Changing an antibody Fv against an archaeal RNA-binding protein

The target was an RNA-binding protein from an unclassified Candidatus Bathyarchaeota, or possibly one domain of it: MAELRESLGLDLEEFFGTKPRIELLETRDCEVFLSNGKAVLLRMDDNIVPTLLFDEYLPLLPRVVVDMGAIPHICNGADVMAPGILRVEGEFSKDDLVLVVDERHGRPLAVGRALTDSETVKSAKHGRVVKNLHYVGDKIWKTLKKI

The starting heavy and light chains, each numbered sequentially, were: VH: DVQLQESGPSLVKPSQTLSLTCSVTGDSKRILGWSWIRKFPGNRLEYMGYVSRANVIFYNPSLKSRISITRDTSKNQYYLDLNSVTTEDTATYYCANFFLSYWGQGTLVTVSA VL: DIVLTQSPATLSVTPGNSVSLSCRASQSVENKLHWYQQKSHESPRLLIKYASSLESGIPSRFSGSGSGTDFTLSINSVETEDFGMYFCQQSEYTNPTFGGGTKLEIK

Co-folded model of the target and the binder:
């Protein structure tokens, strides 16, 4: 609990209501934190990452909007490259969590970690700018859908 | 603990901009986003919009061209600007956290010539 | 936008009796329906999160139920301090919306 507050700035009581039941599920690849049976957070090595199912938290994250051509690559685990970005919404620094969304509907595709700040991303013409940590259709996603 | 307090003018003339401040005291790092809500005469509540700690913004489409929500992190203050007000903007205005679990006391703003 | 319809608009009750307040959504909001109380000259007070989770410090005579489109706030043995306005609010969609409210008044 204290680790989550420190890592993400989260007050879990605010997200999950009074007396949330927090469970830890260990999988082959990561630890999954469940709140009242819902997978909300992942521990990957030294990273605490929200799941794509944590829809109460995701709206608070800064966003990188990618073009439709980037979607198949992101949903196959590719990092986000500067040419695939249409715009940035919100502000972030290097190593911040960001939400990768599609251009058509703003639908979440992946949770990533910024490799540089938001101002640099806005002007970048080339290179890798967001590390893909967790995406729709990955092994973790498939495991979370069965829980 | 976290406390939210609205401040600003109680009377605004039509066509002017309504400007309010939300001041946050206490453990402000628990607040991940800030919302503005208003209550019209007749007890109708309207969500106006939010700004997150990461400057992600949402505005109610009914207000889209008239509303601005901004923040000054150095002062722990959050601002609402509503342009081109009419008498129909008369309401009690509240600031709150994103999850609407912490509310300010509210401030009545009357729009009248 | 999702319309939340609360009924009845006014509910008169003698203290000690139990009541139920209805909130109906125009589309499914799953369990992301929350209940607030607002007394005269006060700010809204969160009672119930996520249809049925009682907020800390709220008396156990309050309870919530429902999912999808139909939700109920129940007050078992109404006390005089319970009179006031009650609002439902949904957070499933980008634009949060509130119901029109139910006024609970003394009979």
């Amino acid at each position: 609990m204290a680790e989550l507050r420190e890592s993400l700035g989260l007050d879990l009581e605010e997200f999950f209501g009074t007396k949330p039941r927090i469970e830890l599920l260990e999988t082959r690849d990561c630890e999954v934190f469940l709140s009242n049976g819902k997978a909300v957070l992942l521990r990957m090595d030294d990273n605490i990452v929200p799941t794509l199912l944590f829809d109460e938290y995701l709206p608070l994250l800064p966003r990188v909007v990618v073009d439709m051509g980037a979607i198949p690559h992101i949903c196959n685990g590719a990092d986000v490259m500067a040419p695939g970005i249409l715009r940035v919404e919100g502000e972030f620094s290097k190593d911040d969590l960001v939400l990768v969304v599609d251009e058509r509907h703003g639908r979440p595709l992946a949770v990533g970690r910024a490799l540089t700040d938001s101002e640099t991303v806005k002007s970048a013409k080339h290179g890798r700018v967001v590390k893909n940590l967790h995406y729709v259709g990955d092994k973790i996603w498939k495991t979370l859908k069965k829980i | 603990d976290v406390q939210l307090q609205e401040s600003g003018p109680s009377l605004v003339k039509p066509s002017q901009t309504l400007s309010l401040t939300c001041s946050v005291t206490g453990d402000s790092k628990r607040i991940l986003g800030w919302s503005w809500i208003r209550k019209f005469p007749g007890n109708r509540l309207e969500y106006m919009g939010y700004v997150s700690r990461a400057n992600v913004i949402f505005y109610n489409p009914s207000l889209k061209s008239r509303i601005s929500i901004t923040r000054d992190t150095s002062k722990n203050q959050y601002y609402l600007d509503l342009n081109s007000v009419t008498t129909e903007d008369t309401a009690t205005y509240y600031c709150a956290n994103f999850f609407l679990s912490y509310w300010g006391q509210g401030t009545l703003v009357t729009v009248s010539a | 936008d999702i319309v939340l319809t609360q009924s009845p608009a006014t509910l008169s009750v003698t203290p000690g009796n139990s009541v139920s307040l209805s909130c109906r959504a125009s589309q499914s909001v799953e369990n992301k329906l929350h209940w607030y109380q607002q007394k005269s000259h006060e700010s809204p007070r969160l009672l119930i999160k996520y249809a049925s989770s009682l907020e800390s410090g709220i008396p156990s005579r309050f309870s919530g139920s429902g999912s999808g489109t139909d939700f109920t706030l129940s007050i078992n043995s109404v006390e005089t301090e319970d009179f006031g306005m009650y609002f439902c609010q949904q957070s499933e969609y980008t634009n949060p919306t509130f119901g029109g409210g139910t006024k609970l008044e003394i009979k």

All the structures here are computer models, and the binding outcomes are predictions drawn from them, not measurements.

We began in CDR-H2, with heavy A54->G/N55->S. A54 rested against target P62 and hydrogen-bonded, backbone to backbone, with target E91, while N55 also hydrogen-bonded to E91. Per the model, binding moved sharply downward from the starting design, which remained the parent, the best design so far. The complex could not be placed reliably, so contacts explained little. Glycine may have loosened the loop, or serine may have been too short to reach E91.

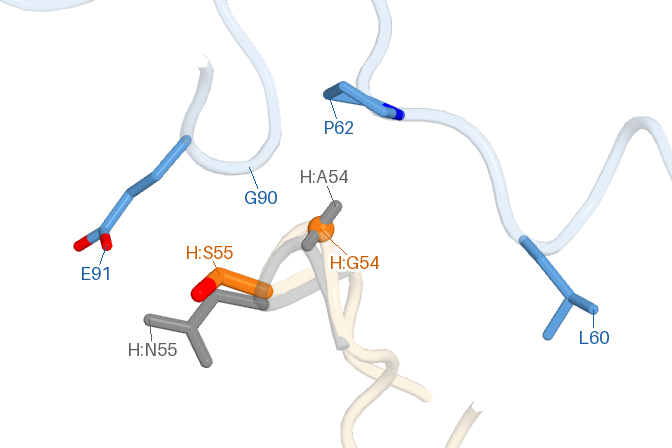
Heavy A54->G/N55->S near target P62 and E91, with old side chains gray, new ones orange and target residues blue. Here and below, any dashes link polar atoms that lie close in one sampled model; a bond that most other predictions lack is treated as absent in the text.

The second candidate was heavy A54->F with light S53->D/E55->Q. In CDR-L2, S53 had no lasting contact and E55 only grazed target T18. Under these changes, predicted affinity moved upward, and all three were carried forward. F54 covered target L61 as well as P62 and kept the backbone bond. D53 lay against target G17 and hydrogen-bonded to both the backbone and side chain of T18, while Q55 stayed marginal. Either the added nonpolar contact or the new bonds could have been responsible.

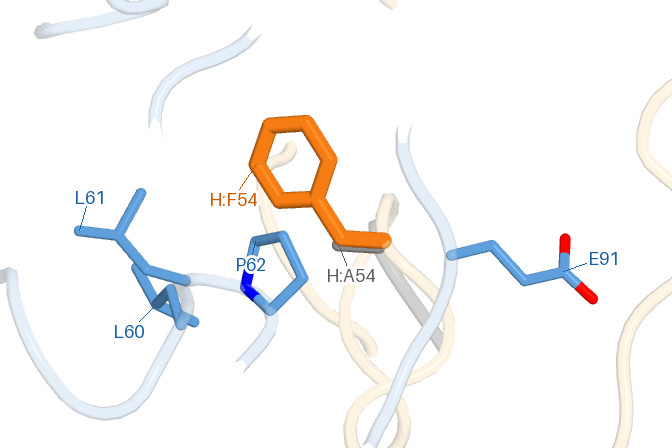
Heavy A54->F beside target L60, L61, P62 and E91.

Next came heavy S52->T/N55->K/S101->G. S52 sat against target L60 and hydrogen-bonded to its backbone, N55 held target E91, and S101, in CDR-H3, bonded to target E14. The modelled interface was likely worse than the parent's. T52 kept the serine's contacts and K55 formed a salt bridge with E91, but G101 let go of E14. Heavy Y50 also lost its bond to the target P59 backbone, and light K49 its salt bridge to E14. One new charge pair apparently did not cover those losses.

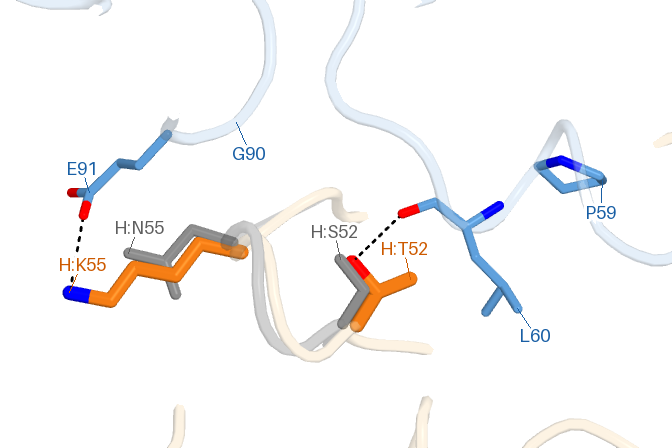
Heavy S52->T/N55->K near target P59, L60 and E91.

We then had heavy S52->N/Y102->A with light S56->A. Unlike S52, the other two were peripheral: Y102 brushed target E14, and S56 brushed target E13 and T18. The predicted effect on binding was detrimental. N52 kept the bond to target L60 but no longer nestled against it, A102 made no lasting contact, and light L54 lost its backbone bond to T18. Asparagine may have fitted less snugly than serine, though it was not tested alone.

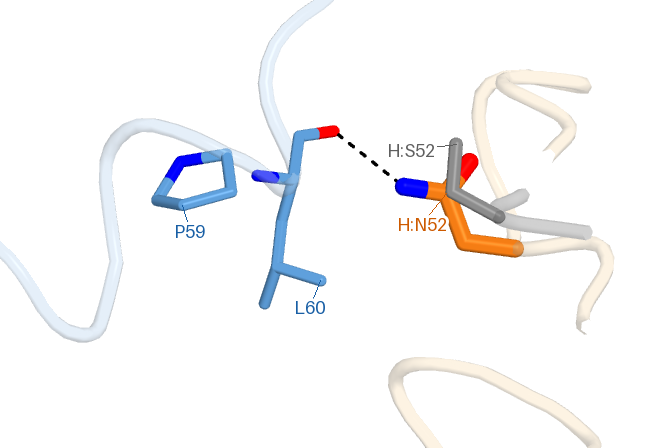
Heavy S52->N beside target P59 and L60.

The fifth candidate was heavy R30->K/F54->G with light D53->S. R30, in CDR-H1, formed a salt bridge with target D11 but sat near the like-charged target R5. F54 covered target L61 and P62, and D53 held target T18. In the model, binding fell far below the parent's. K30 made no stable contact, G54 kept only its backbone bond, and S53 lost the bonds to T18. Stripping contacts from separate patches at once probably accounted for the size of the drop.

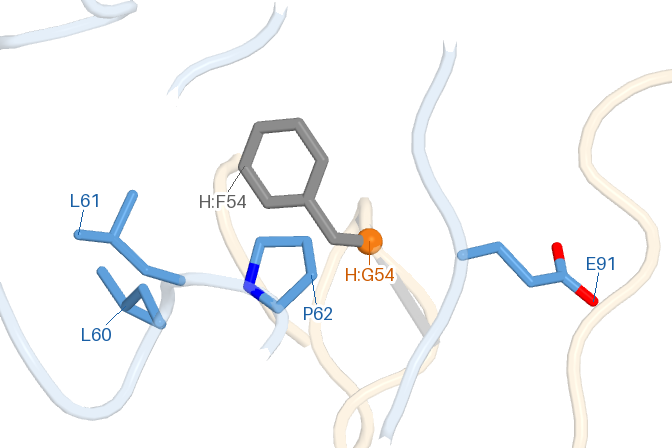
Heavy F54->G beside target L61, P62 and E91.

Heavy F98->Y was a single change in CDR-H3, at a ring that leaned on target L60. Predicted affinity moved upward, and this became the parent. Y98 kept the L60 contact and added a hydrogen bond to the backbone of target E56. The two side chains differ only by a hydroxyl, so that bond was the likely source of the gain.

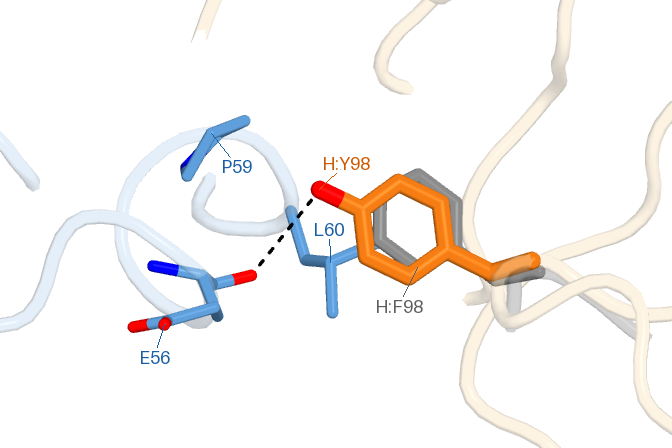
Heavy F98->Y near target E56, P59 and L60.

After that came heavy R30->W/Y98->W with light D53->S. In this parent, R30 lay near target R5 with no salt bridge to target D11, Y98 linked target E56 and L60, and D53 gripped target G17 and T18. The interface was predicted to be much worse. W30 lay against R5, and W98 against target F15 and L60, but the bonds to E56 and T18 were gone. Extra aromatic bulk seemed a poor exchange for them.

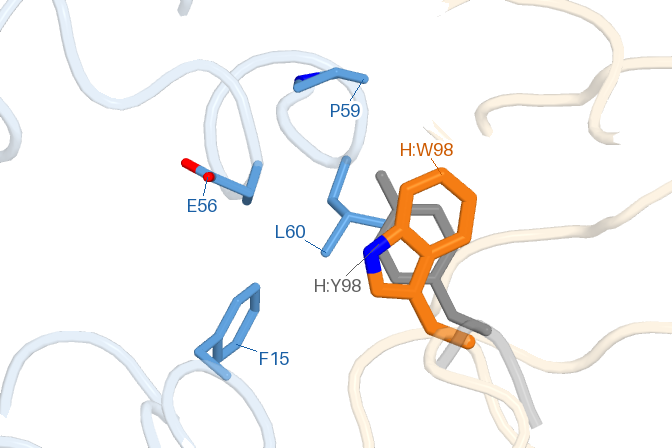
Heavy Y98->W among target F15, E56, P59 and L60.

Heavy Y98->E/S101->G changed the residues that hydrogen-bonded to target E56 and E14, respectively. The computed effect on binding was strongly detrimental. E98 still touched target L60 but brought a negative charge close to E14, and G101 had no stable contact. The binder shifted on the target, and light K49 lost its hold on E14. Repulsion from this acidic patch plausibly compounded the missing bonds.

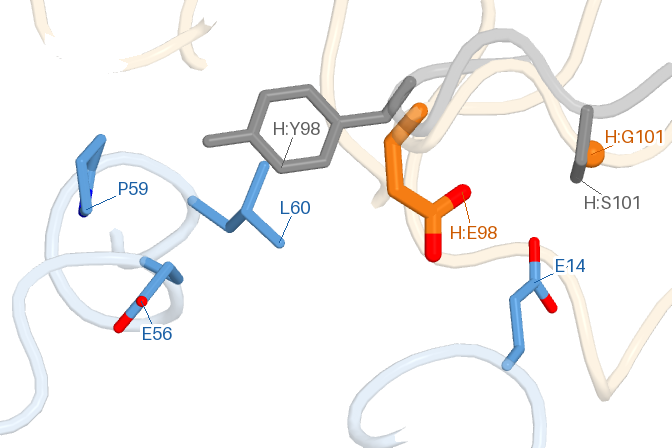
Heavy Y98->E/S101->G near target E14, E56 and L60.

Heavy S52->E replaced only the small residue bonded to the target L60 backbone. Per the model, binding moved steeply downward. E52 still touched L60, but the bond was lost, as were those from heavy Y50 to target P59 and heavy Y98 to target E56. A carboxylate normally cannot donate a hydrogen bond as serine does, and its size and charge probably disturbed its neighbors.

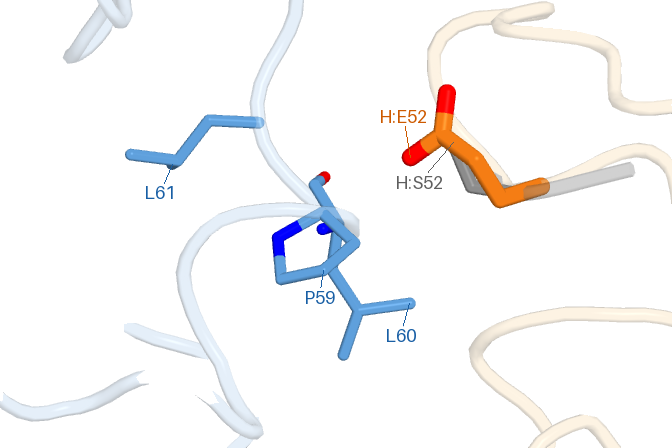
Heavy S52->E beside target P59, L60 and L61.

The tenth candidate was heavy Y98->W alone, at the tyrosine between target E56 and L60. Under this change, expected affinity moved downward. This time W98 did bond to the E56 backbone, and it touched target P59 and L60. However, heavy S101 and light K49 lost their bond and salt bridge to target E14. The larger ring may have been accommodated at the expense of the surrounding contacts.

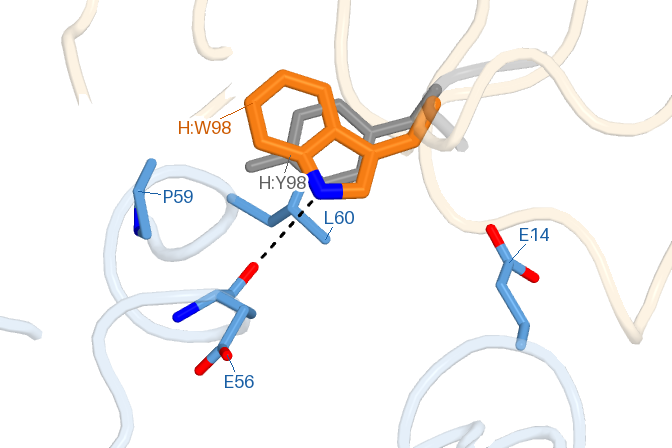
Heavy Y98->W near target E14, E56, P59 and L60.

Heavy F54->Y/Y98->L varied both the ring over target L61 and P62 and the ring bonded to target E56. The predicted interface was likely poorer than the parent's. Y54 made the same contacts as phenylalanine, while L98 kept target L60 but could not bond to E56. Light K32 also lost its salt bridge to target D55. The contacts pointed more toward the leucine, without isolating it.

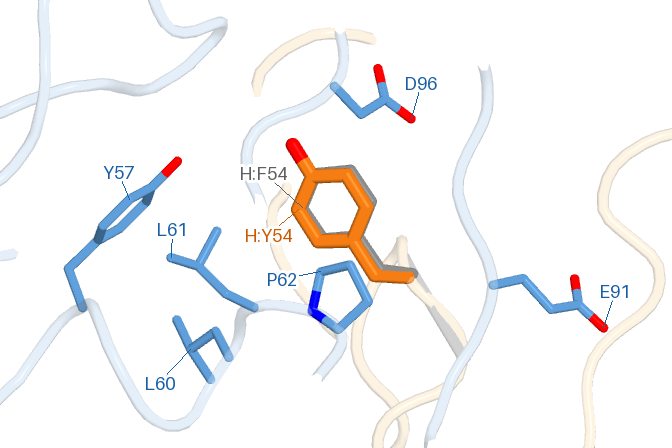
Heavy F54->Y near target L61, P62 and E91.

Then came heavy R30->K/I57->T. R30 still sat near target R5, and I57, in CDR-H2, had no regular contact with the target. The modelled effect on binding was favorable, and both changes were kept. K30 remained near the positive charge of R5, and T57 stayed clear of the target, so the contacts did not explain the gain.

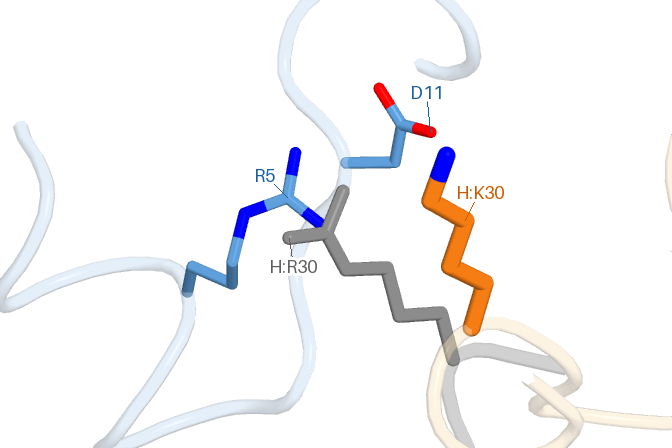
Heavy R30->K near target R5 and D11.

The next candidate was heavy N97->R/F99->L with light N95->L. In CDR-H3, N97 only skimmed target E14, and F99 lay against target E14 and F15. N95, in CDR-L3, made no lasting contact. Per the model, binding moved upward, giving us a new parent. R97 formed salt bridges with target D11 and E14, although light K49 gave up its own to E14. L99 kept the phenylalanine's contacts, and L95 stayed out of the interface. A long, positive side chain suits neighboring acids, making arginine the likeliest contributor among the three.

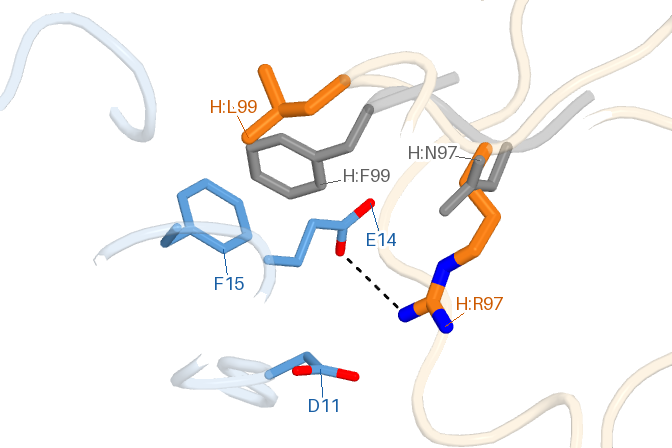
Heavy N97->R/F99->L beside target D11, E14 and F15.

Heavy F54->G with light Y50->L/S56->N followed. F54 covered target L61 and P62. Light Y50 by now rested on target F16 and bonded to the target F15 backbone, and S56 bonded to target E13. Predicted affinity moved downward. N56 preserved the E13 bond, but G54 retained only its backbone bond to target E91, and L50 fell out of contact. Losing the two rings was the probable cost.

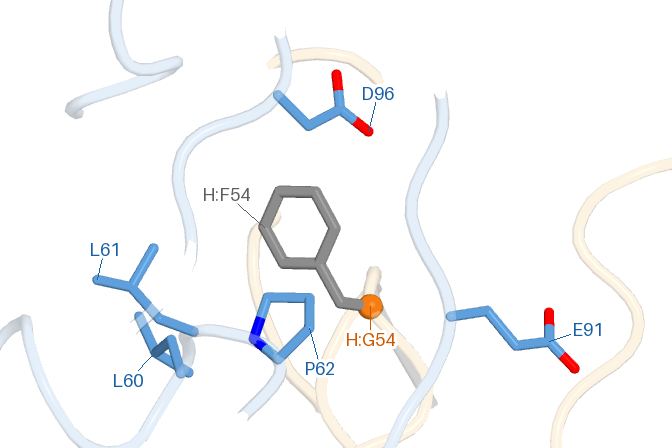
Heavy F54->G near target L61, P62 and E91.

Next was heavy V56->M/Y98->R with light S56->L. V56, in CDR-H2, loosely bordered target P59 through R63, along with E89 and G90. Y98 held target E56 and L60, and S56 held target E13. The computed interface was far worse than the parent's. M56 pressed against target L60 through R63 and E89, R98 made a backbone bond with target E14, and L56 settled on target T18. Yet the bonds to E56 and E13 vanished, as did heavy Y50's bond to P59. Those bonds may have mattered more than the broader contact.

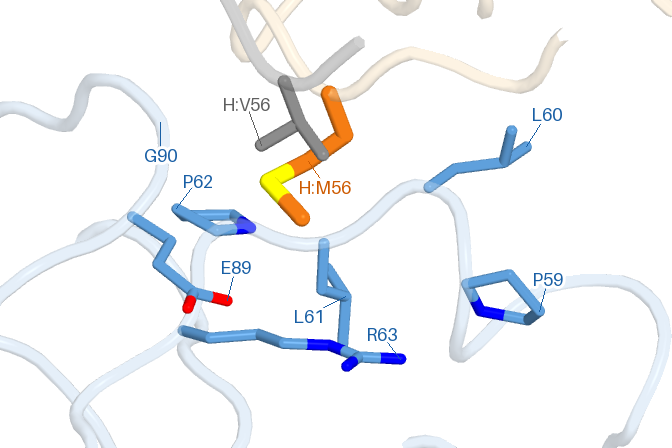
Heavy V56->M among target L60, L61, P62, R63 and E89.

Heavy V56->N/R97->N/Y98->F changed that same loosely placed valine, the arginine bridging target D11 and E14, and the tyrosine bonded to target E56. The predicted effect on binding was severely detrimental. N56 hydrogen-bonded to target R63 and the backbones of target P59 and L61. N97 was left with a hydrogen bond to E14, and F98 with its contact on target L60. Light K32, Y50 and S56 also lost contacts, so the new bonds apparently could not offset the losses across both chains.

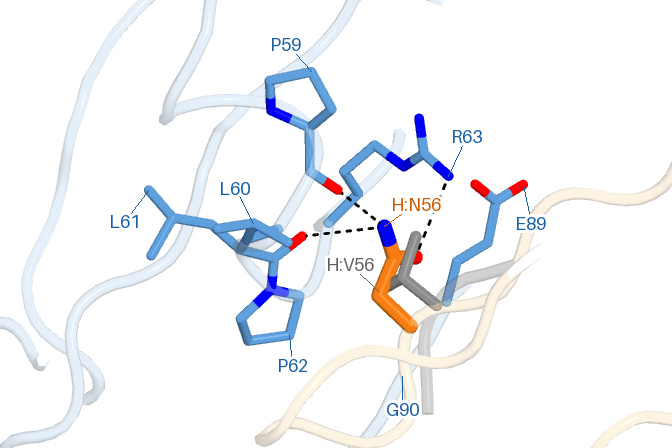
Heavy V56->N among target P59, L61 and R63.

Heavy R97->N/Y98->F replaced the same partners of target D11, E14 and E56 while leaving the valine in place. Per the model, binding moved downward from the parent, though less steeply than with the preceding candidate. N97 bonded to E14 and F98 lay on target P59 and L60, but the salt bridges and the E56 bond were missing, which probably explained the decline. The comparison also suggested that heavy N56 had been a liability despite its hydrogen bonds, perhaps because it pulled the binder out of position.

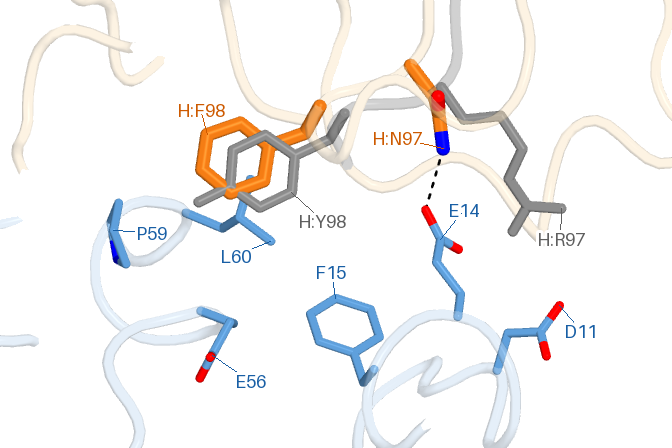
Heavy R97->N/Y98->F near target D11, E14, E56 and L60.

The best design overall was the thirteenth candidate, carrying heavy R30->K/A54->F/I57->T/N97->R/F98->Y/F99->L and light S53->D/E55->Q/N95->L. Its interface was modelled with confidence, and it was predicted to bind far better than the starting design.

Its sequences were: VH: DVQLQESGPSLVKPSQTLSLTCSVTGDSKKILGWSWIRKFPGNRLEYMGYVSRFNVTFYNPSLKSRISITRDTSKNQYYLDLNSVTTEDTATYYCARYLLSYWGQGTLVTVSA VL: DIVLTQSPATLSVTPGNSVSLSCRASQSVENKLHWYQQKSHESPRLLIKYASDLQSGIPSRFSGSGSGTDFTLSINSVETEDFGMYFCQQSEYTLPTFGGGTKLEIK

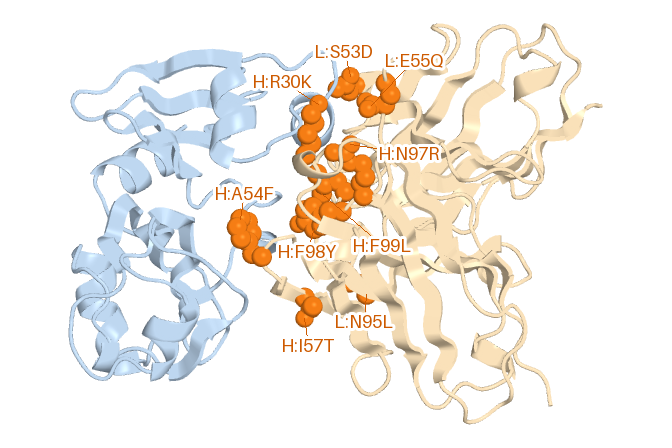
The whole final complex, with the target pale blue, the binder pale orange and the side chains that differ from the start as orange spheres.

So what did this target want? Along target P59 to P62, the predictions favored nonpolar contact combined with backbone hydrogen bonds. That meant tyrosine at heavy 98, touching L60 while bonding to target E56, a small serine donor at heavy 52, and phenylalanine at heavy 54. Heavy Y50 bonded to P59, and heavy N55 to target E91.

Around target D11 and E14, they favored arginine at heavy 97 and a serine hydroxyl at heavy 101, with heavy L32 and L99 against target F15. On the light chain, the favored designs had Y50 on target F16, D53 bonded to target T18, S56 bonded to target E13, and K32 paired with target D55 and E56. Most of these preferences came from grouped changes or simply from the modelled contacts, and the best isolated evidence was for heavy Y98 and S52.

The predictions argued against glutamate at heavy 52 and tryptophan at heavy 98. Candidates also fared worse with glycine at heavy 54 or 101, a charged residue at heavy 98, a replacement for heavy V56, or a return to serine at light 53. New contacts tended to accompany better predicted binding when the key hydrogen bonds around them survived.